# Substitutions in an antibody Fv against a DNA methyltransferase domain

The target was the DNA binding domain of 6-O-methylguanine DNA methyltransferase from Planctomycetota.

Target sequence: MLTEFQLKMENAVLGLRPGEVVSFGDIAAAAGRPAAARAAGRMLSQSMDTLPWWRVVYSDGQLPPCNPSVQAERLAEEGVQLAAFRVVRSPLGRFKK

Starting Fv, numbered sequentially along each chain: VH: QVQLQESGPGLVKPSETLSLTCTVSGFSVSDSFLHWVRQAPGKGLEWLGVIYVGMKPDYNTPFTSRLTISVDTSKNQFSLKLSSVTAADTAVYYCARHGKEGLAHWGQGTLVTVSS VL: EIVLTQSPDFQSVTPKEKVTITCRASQSVSDALHWYQQKPDQSPKLLIKHATTLLSGIPSRFSGSGSGTDFTLTINSLEAEDAATYYCQQSQSSPRTFGQGTKLEIK

Modelled complex:
Amino acid sequence: MLTEFQLKMENAVLGLRPGEVVSFGDIAAAAGRPAAARAAGRMLSQSMDTLPWWRVVYSDGQLPPCNPSVQAERLAEEGVQLAAFRVVRSPLGRFKK
Amino acid sequence: QVQLQESGPGLVKPSETLSLTCTVSGFSVSDSFLHWVRQAPGKGLEWLGVIYVGMKPDYNTPFTSRLTISVDTSKNQFSLKLSSVTAADTAVYYCARHGKEGLAHWGQGTLVTVSS
Amino acid sequence: EIVLTQSPDFQSVTPKEKVTITCRASQSVSDALHWYQQKPDQSPKLLIKHATTLLSGIPSRFSGSGSGTDFTLTINSLEAEDAATYYCQQSQSSPRTFGQGTKLEIK
């Protein structure tokens, strides 16, 4: 059973488009609790099979340590620019410029 | 045109190091994810690993102690070294590129036989 | 490691018939499931990426469906040139893995 907050976070992630990269904090903020970045991380780790999880990274662009080559490859396919497992620039979202 | 071509010795002695080079054209090795995949005769495909320049290579678990994938940007090549080979390493080895079209560009493959 | 199990291992089929090949993942791979065709002495050819997206130049008789753990490759009206071995491959987690293959022969 999902809380209203958890459902809002899932919907925020589902709304991400190809090439749109945001942080865990951005997802929590979109769901009404900007200080709850860890909760966004837990939700994604439990929902990697149903959500576009690769579009969510740390606020400085660093990829989480779980499967970073997989995440990086999927992001690059969407036009995201990376260096050393960190998002440098993306077409949309937090890293647009 | 995007092209990849494997090269290297077709025969390697047991316990020695298998060494292959993939020469590419139509793209730079520095702008793509570069994979090695092998296929034992009459068997299925086995993923070996992937490299992207500036990132740590990601190797399939059984190979982490024996496999090295590296890139030579000045020659536009990437390579595979597999140490301590046995007959079980006899296979066709493919290099492949993951770009916007996915893992869609493959070399023709090269057979490496491990035999005395 | 995610194991992909294809069914059937082998199928002998008549031209013009509809063919389905299934791929079952040991855990969810979301839509990160891809289909390849391999003819004898040739390298694998990517047909479908991300479960449903047909690559440019691949005939429209090929289609893919599924999400999560159960995936299907369909050849809607088989042609003689479709005799080959077909592989599914997942890229949801490392290591990337392939199914064991499904060989199609023309009857």
């Amino acid at each position: 059973m999902l809380t209203e907050f958890q459902l809002k976070m899932e919907n925020a992630v589902l709304g991400l488009r190809p090439g749109e990269v945001v942080s865990f904090g951005d997802i929590a903020a979109a769901a009404g609790r900007p200080a709850a970045a860890r909760a966004a991380g837990r939700m994604l780790s439990q929902s990697m099979d149903t959500l576009p999880w690769w579009r969510v990274v740390y606020s400085d662009g660093q990829l989480p340590p779980c499967n970073p080559s997989v995440q990086a490859e999927r992001l690059a396919e969407e036009g995201v620019q990376l260096a050393a497992f960190r998002v440098v620039r993306s077409p949309l979202g937090r890293f647009k410029k | 045109q995007v092209q990849l071509q494997e090269s290297g010795p077709g025969l390697v002695k047991p316990s020695e190091t298998l060494s292959l080079t993939c020469t590419v054209s139509g793209f730079s090795v520095s702008d793509s994810f570069l994979h090695w995949v092998r296929q034992a005769p009459g068997k299925g495909l086995e993923w070996l690993g992937v490299i992207y320049v500036g990132m740590k290579p990601d190797y399939n678990t059984p190979f982490t102690s024996r496999l090295t994938i590296s890139v030579d940007t000045s020659k536009n090549q990437f390579s595979l070294k597999l140490s301590s080979v046995t007959a079980a390493d006899t296979a066709v080895y493919y290099c492949a590129r993951h770009g916007k079209e996915g893992l869609a560009h493959w070399g023709q493959g090269t057979l490496v036989t491990v035999s005395s | 490691e995610i194991v992909l199990t294809q069914s059937p291992d082998f199928q002998s089929v008549t031209p013009k018939e509809k063919v389905t090949i299934t791929c079952r993942a040991s855990q969810s791979v979301s839509d990160a499931l891809h289909w390849y065709q391999q003819k004898p002495d040739q390298s694998p050819k990517l047909l479908i990426k991300h479960a449903t997206t047909l690559l440019s130049g691949i005939p429209s008789r090929f289609s893919g469906s599924g999400s999560g753990t159960d995936f299907t490759l369909t050849i809607n009206s088989l042609e003689a040139e479709d005799a080959a071995t077909y592989y599914c491959q997942q890229s949801q987690s490392s290591p990337r893995t392939f199914g064991q293959g499904t060989k199609l022969e023309i009857k």

All structures and effects on binding described here were computed, and none has been tested by experiment.

## The VH loops and CDR-L3

The first mutant, VH M55F/H98L, was predicted to weaken binding relative to the starting design. In CDR-H2, VH Met55 had rested against target Phe85, and the phenylalanine extended that contact to target Ala72 and Ala84. In CDR-H3, VH His98 had hydrogen-bonded to target Glu73 and Glu77, whereas leucine could only lie against them. Either the added bulk or the lost polar bonds could have been responsible.

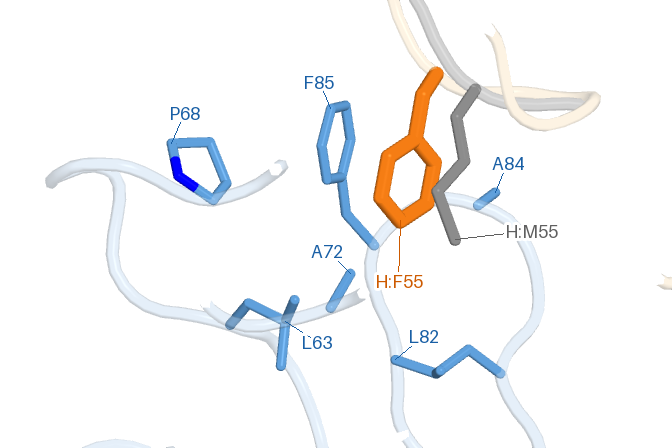
VH M55F beside target Ala72, Ala84 and Phe85, with the old side chain in gray, the new one in orange and target residues in blue. Each close-up shows one of several predicted models, with close polar atoms joined by dashes; the discussion ignores those that don't recur across predictions.

VH G99S with VL S94G left predicted binding essentially unchanged. VH residue 99, in CDR-H3, only grazed target Glu77 as either glycine or serine. VL residue 94, in CDR-L3, stayed at the fringe of target Asn67 and Val70, so neither hydroxyl appeared to have much to do.

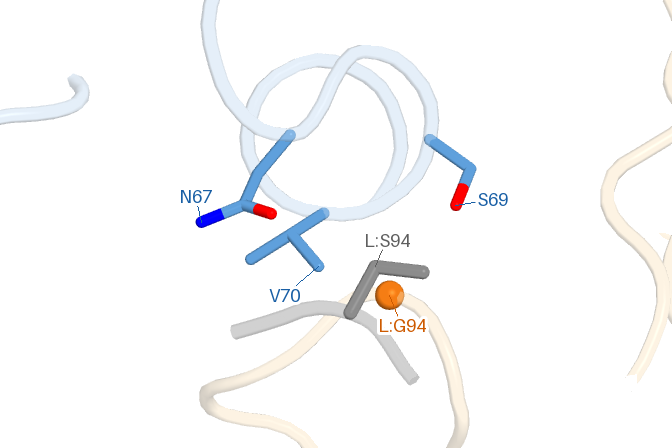
VL S94G with target Asn67, Ser69 and Val70.

Predicted binding was also about the same with VL S91I. The CDR-L3 serine had brushed target Val70, and isoleucine reached target Arg74 as well without settling against either. VL Arg96 gained a hydrogen bond to the backbone of target Ser69, to no evident benefit.

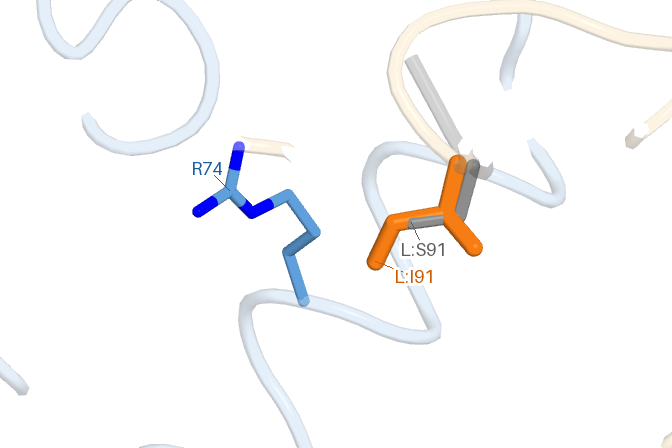
VL S91I next to target Arg74.

Combining VH G102V with VL S93F made no appreciable difference to predicted binding. The backbone hydrogen bond from VH Gly102, in CDR-H3, to target Glu77 disappeared with valine. Meanwhile VH His98 closed against that glutamate, and VL Arg96 bonded to the backbone of target Ser69. VL Ser93 had skimmed target Asn67 and Val70, and the much larger phenylalanine only skimmed the valine.

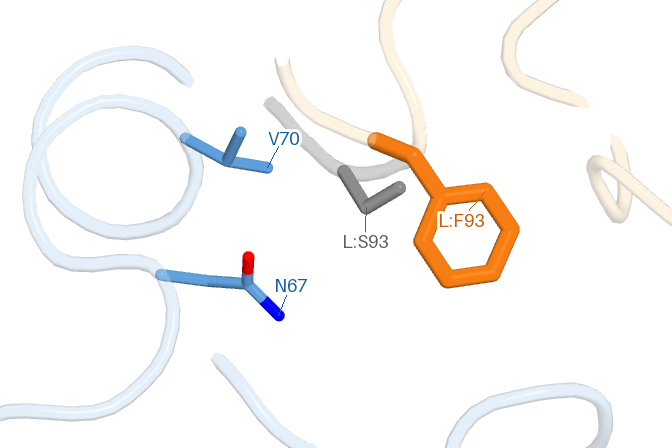
VL S93F near target Asn67 and Val70.

VH V50H was likewise predicted to be roughly neutral. The CDR-H2 valine had scarcely reached target Glu73, while histidine hydrogen-bonded to it, and VH Met55 picked up contact with target Ala84. However, VH Asp58 and VL Arg96 both lost their hydrogen bonds to target Ser69, so gains and losses may have cancelled.

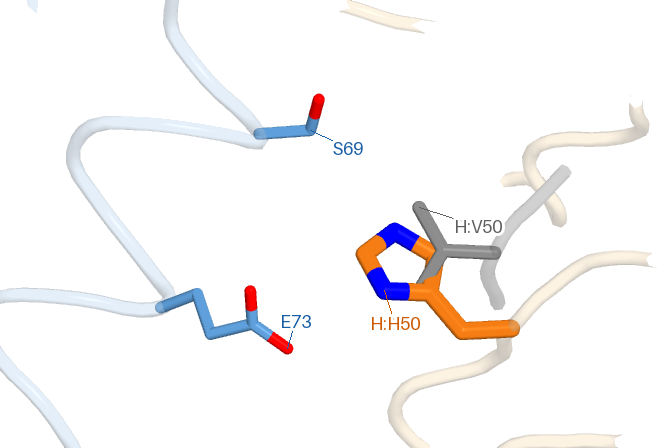
VH V50H with target Ser69 and Glu73.

## Around target Phe85, Glu73 and Glu77

With VH K56D, predicted binding was effectively unchanged, and the starting design remained the running best. The CDR-H2 lysine had no persistent contact with the target, and aspartate came only to the edge of target Phe85. Tolerance of a charge reversal suggested that this side chain lay outside the working interface.

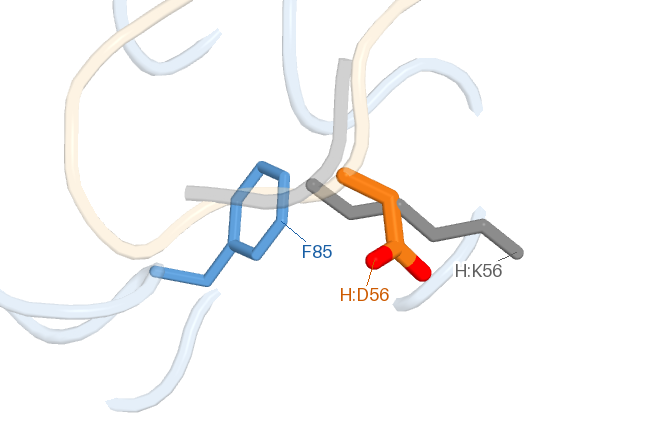
VH K56D near target Phe85.

VH M55S with VL S94Q was predicted to strengthen binding, and the pair was carried forward as the running best. Serine kept the contact that VH Met55 had made with target Phe85, and VH Tyr52 now lay against that residue too. VL Gln94 hydrogen-bonded to target Ser69, where the shorter serine had made only glancing contacts nearby. VH His98 also settled against target Glu77, while VH Phe33 drew away from target Ala76. This mutant alone could not apportion credit between the substitutions.

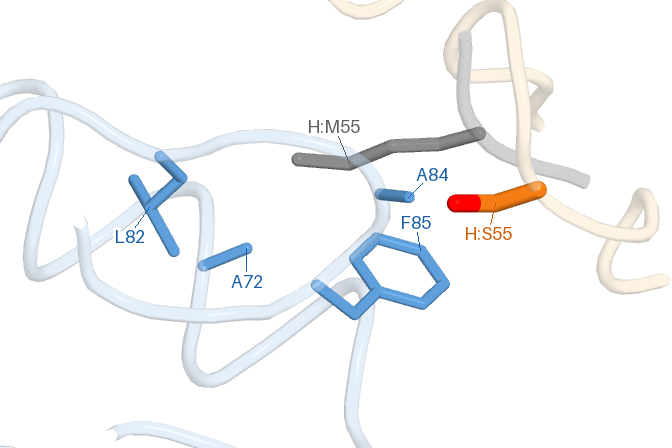
VH M55S among target Ala72, Leu82, Ala84 and Phe85.

On that background, VH H98F improved predicted binding and joined the running best. Phenylalanine gave up the histidine's hydrogen bonds to target Glu73 and Glu77 but stayed packed against both. VH Phe33 regained target Ala76, and the backbone of VL Gln94 bonded to target Asn67. Glutamate has a nonpolar stem beneath its charge, and a flat ring may have covered those stems well. The histidine's bonds were evidently dispensable here, so the first mutant may instead have suffered from leucine's shape or from VH Phe55.

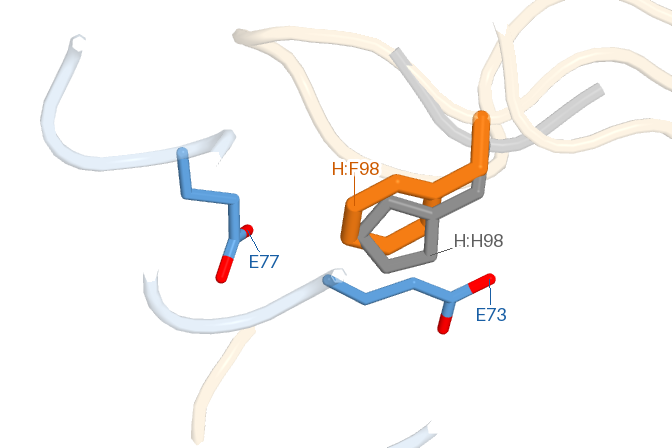
VH H98F against target Glu73 and Glu77.

VH S55E was expected to hurt binding. In the running best, VH Ser55 both touched target Phe85 and hydrogen-bonded to its backbone. Glutamate lay against target Ala84 and Phe85 without that bond, and VH Tyr52 lost its contact with target Ala84. The bonds from VL Gln94 to target Asn67 and from VL Arg96 to the target Ser69 side chain also went. A longer, charged residue probably fitted this largely nonpolar patch poorly.

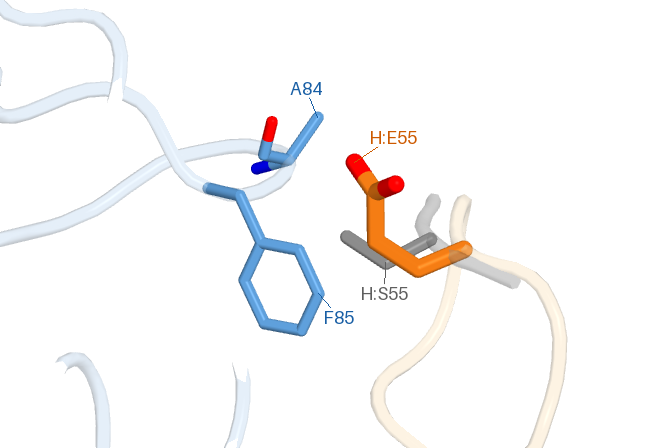
VH S55E beside target Ala84 and Phe85.

The reversion VH S55M gave weaker predicted binding as well. Methionine contacted target Pro68, Ala72 and Phe85 but lacked the serine's hydrogen bond. VH Tyr52 lost its bond to the backbone of target Leu82 and its packing against target Ala84 and Phe85. This mutant isolated the value of VH Ser55, and the likeliest reading was that a small residue left room for the tyrosine to seat itself.

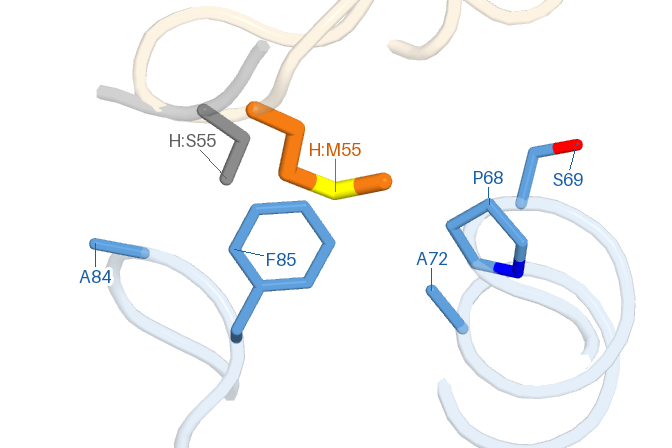
VH S55M with target Pro68, Ala72, Ala84 and Phe85.

## CDR-L1 at target Asp49

VL S30G was predicted to improve binding and became part of the running best. The serine had lain against target Asp49 and hydrogen-bonded to its backbone, whereas glycine hardly touched it. VL His50 also lost its packing against target Arg74. These losses did not explain the result. Glycine permits backbone conformations that other residues resist and might have eased the loop, but that was conjecture.

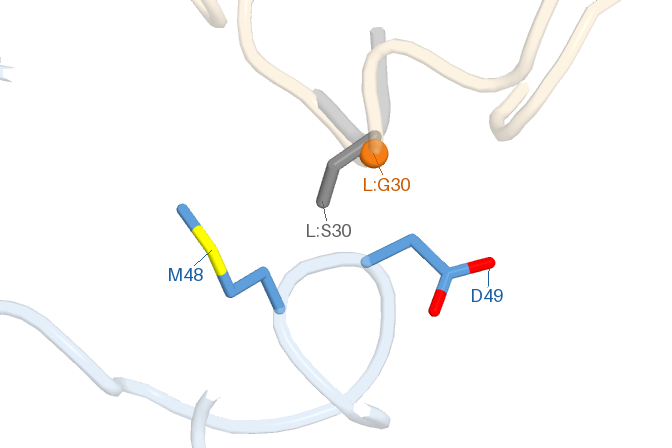
VL S30G next to target Met48 and Asp49.

## CDR-H3 and the VL framework at target Glu77

VH G99D left predicted binding about level with the new running best and was not retained. Like glycine, and serine before it, aspartate made only marginal contact with target Glu77. The added negative charge was presumably too far from the glutamate to matter.

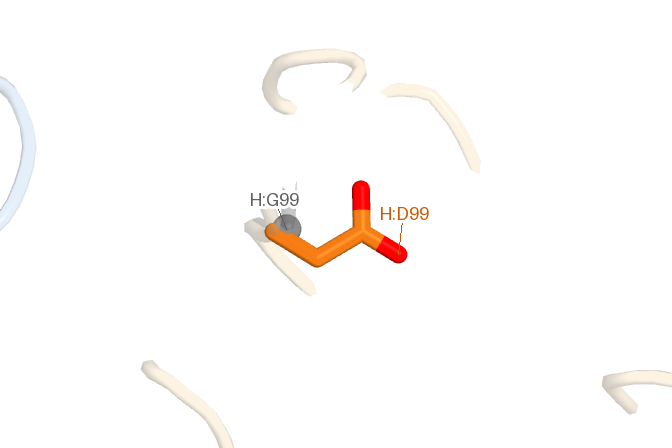
VH G99D, with no target residue close enough to be drawn.

Predicted binding was reduced by VH G102H. By this stage VH Gly102 only brushed target Glu77, and histidine did no more. The losses appeared in CDR-L3, where VL Gln94 gave up its backbone bond to target Asn67, and VL Arg96 no longer packed against target Ser69 or bonded to its backbone. The effect thus looked indirect. Since valine had been tolerated earlier, it may have depended on histidine itself or on the changed background.

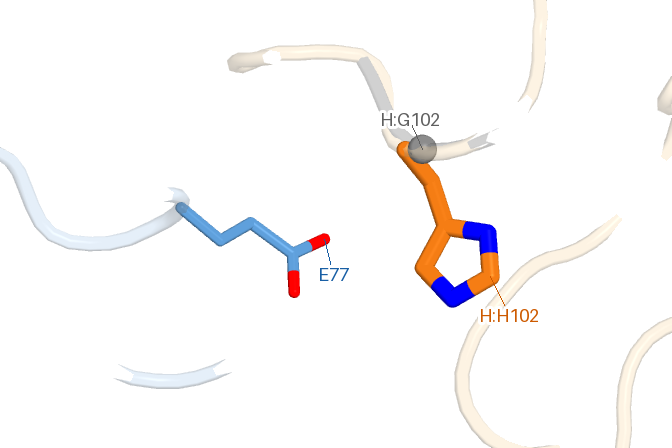
VH G102H near target Glu77.

VL K49A was predicted to impair binding severely. Although a framework residue, the lysine formed a salt bridge with target Glu77, and alanine made no lasting contact. The hydrogen bonds from VL His50 to target Arg74 and from VL Ser28 to target Asp49 were lost too. The lysine probably both compensated the glutamate's charge and helped to position this side of VL.

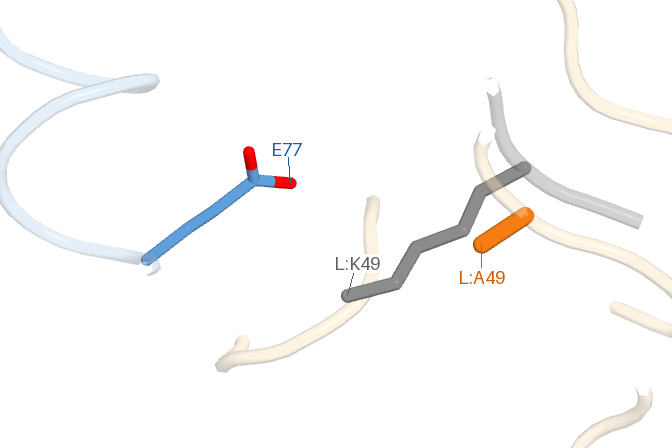
VL K49A opposite target Glu77.

## CDR-L1 and the contacts along the target helix

VH D58T together with VL S28N was predicted to weaken binding. VH Asp58, in CDR-H2, had hydrogen-bonded to target Ser69 at the start of the helix, which threonine scarcely reached. In CDR-L1, asparagine preserved the serine's hydrogen bond and packing with target Asp49. VL Gln94 gained contact with target Val70 but lost its bond to target Asn67, and VL Arg96 lost part of its hold on target Ser69. The contacts pointed toward VH D58T, although neither substitution was tried alone.

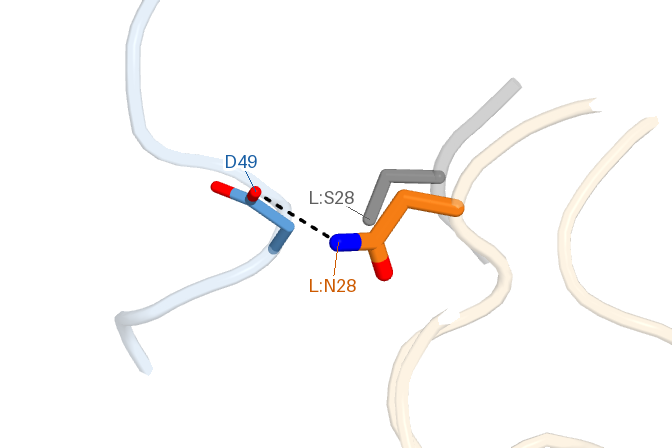
VL S28N beside target Asp49.

With VL A32Y, predicted binding was weaker. The CDR-L1 alanine had only grazed target Arg74, while tyrosine packed against it and target Trp54, and VL Gln92 gained hydrogen bonds to the arginine. In exchange, VL Asp31 lost its salt bridge to target Arg74, and VL Ser28 came away from target Asp49. The ring seemed to displace interactions worth more than those it added.

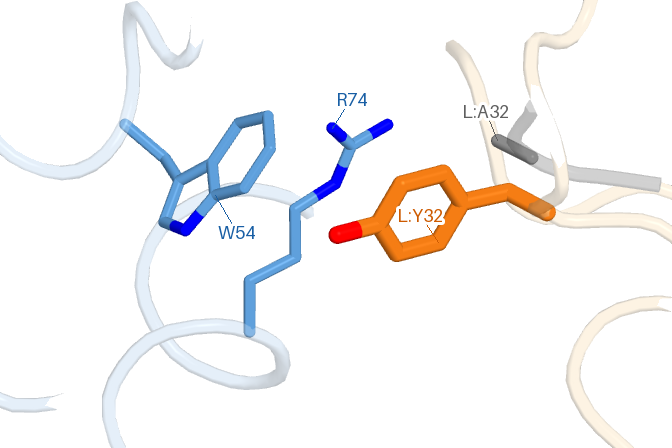
VL A32Y with target Trp54 and Arg74.

VH F33V combined with VL D31E was expected to hurt binding greatly. VH Phe33, in CDR-H1, had spanned target Ala72, Glu73 and Ala76, and valine reached only the glutamate. VL Glu31 kept the aspartate's charge but lost the salt bridge to target Arg74 and found no other stable partner. VL Lys49 and His50 gained packing against target Glu77 and Arg74 respectively, but the histidine's bond to that arginine went, as did the VL Gln94 bond to target Asn67 and the VL Ser28 packing against target Asp49. Either substitution, or both, could have caused the drop.

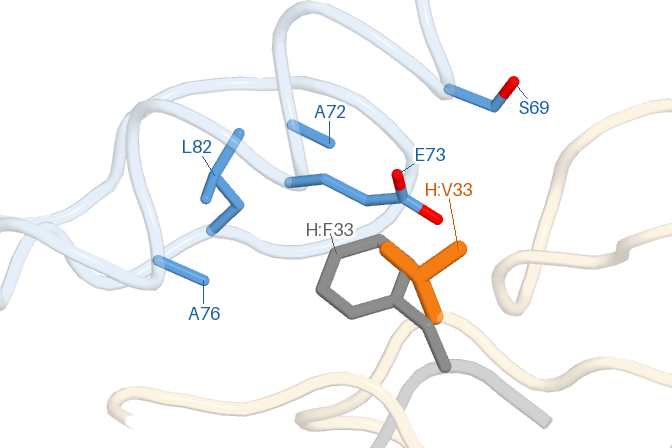
VH F33V facing target Ala72, Glu73 and Ala76.

## The interface as a whole

The best design overall carried VH M55S/H98F and VL S30G/S94Q. Its predicted binding was far stronger than that of the starting Fv, and its interface was modeled with confidence.

Final sequence: VH: QVQLQESGPGLVKPSETLSLTCTVSGFSVSDSFLHWVRQAPGKGLEWLGVIYVGSKPDYNTPFTSRLTISVDTSKNQFSLKLSSVTAADTAVYYCARFGKEGLAHWGQGTLVTVSS VL: EIVLTQSPDFQSVTPKEKVTITCRASQSVGDALHWYQQKPDQSPKLLIKHATTLLSGIPSRFSGSGSGTDFTLTINSLEAEDAATYYCQQSQSQPRTFGQGTKLEIK

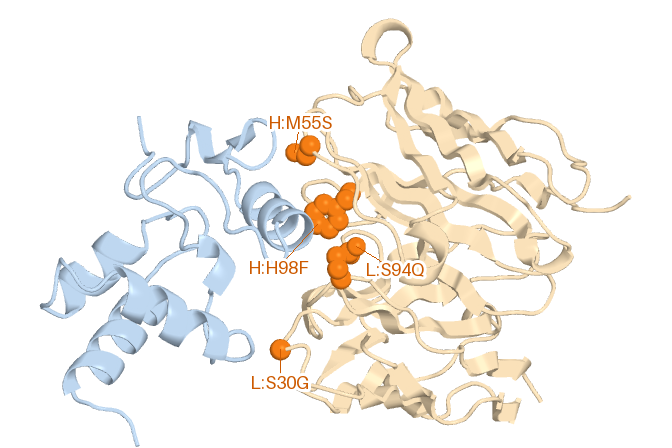
The whole final complex, with the target in pale blue, the binder in pale orange and the side chains that differ from the start as orange spheres.

The predictions favored a binder that matched the charges on the target helix from Ser69 to Glu77. That meant a positive VL Arg96 at target Glu73, a positive VL Lys49 at target Glu77 and a short, acidic VL Asp31 at target Arg74. Hydrogen-bonding side chains surrounded them, with VH His35 at target Glu73, VL His50 at target Arg74 and Glu77, and VH Asp58 joining VL Arg96 at target Ser69. Aromatic rings at VH 33 and 98 covered the helix's alanines and glutamate stems.

Beside the helix, the models favored VH Tyr52 on target Leu82, Ala84 and Phe85, with a small serine at VH 55. Elsewhere they preferred glycine at VL 30, while VL Ser28, Gln92 and Gln94 made hydrogen bonds to target Asp49, Met48 and Asn67 respectively.

The predictions argued against long side chains at VH 55, tyrosine at VL 32, histidine at VH 102 and changes that broke the salt bridges. Extra contacts at a substituted position were a poor guide to predicted binding when neighboring residues lost theirs.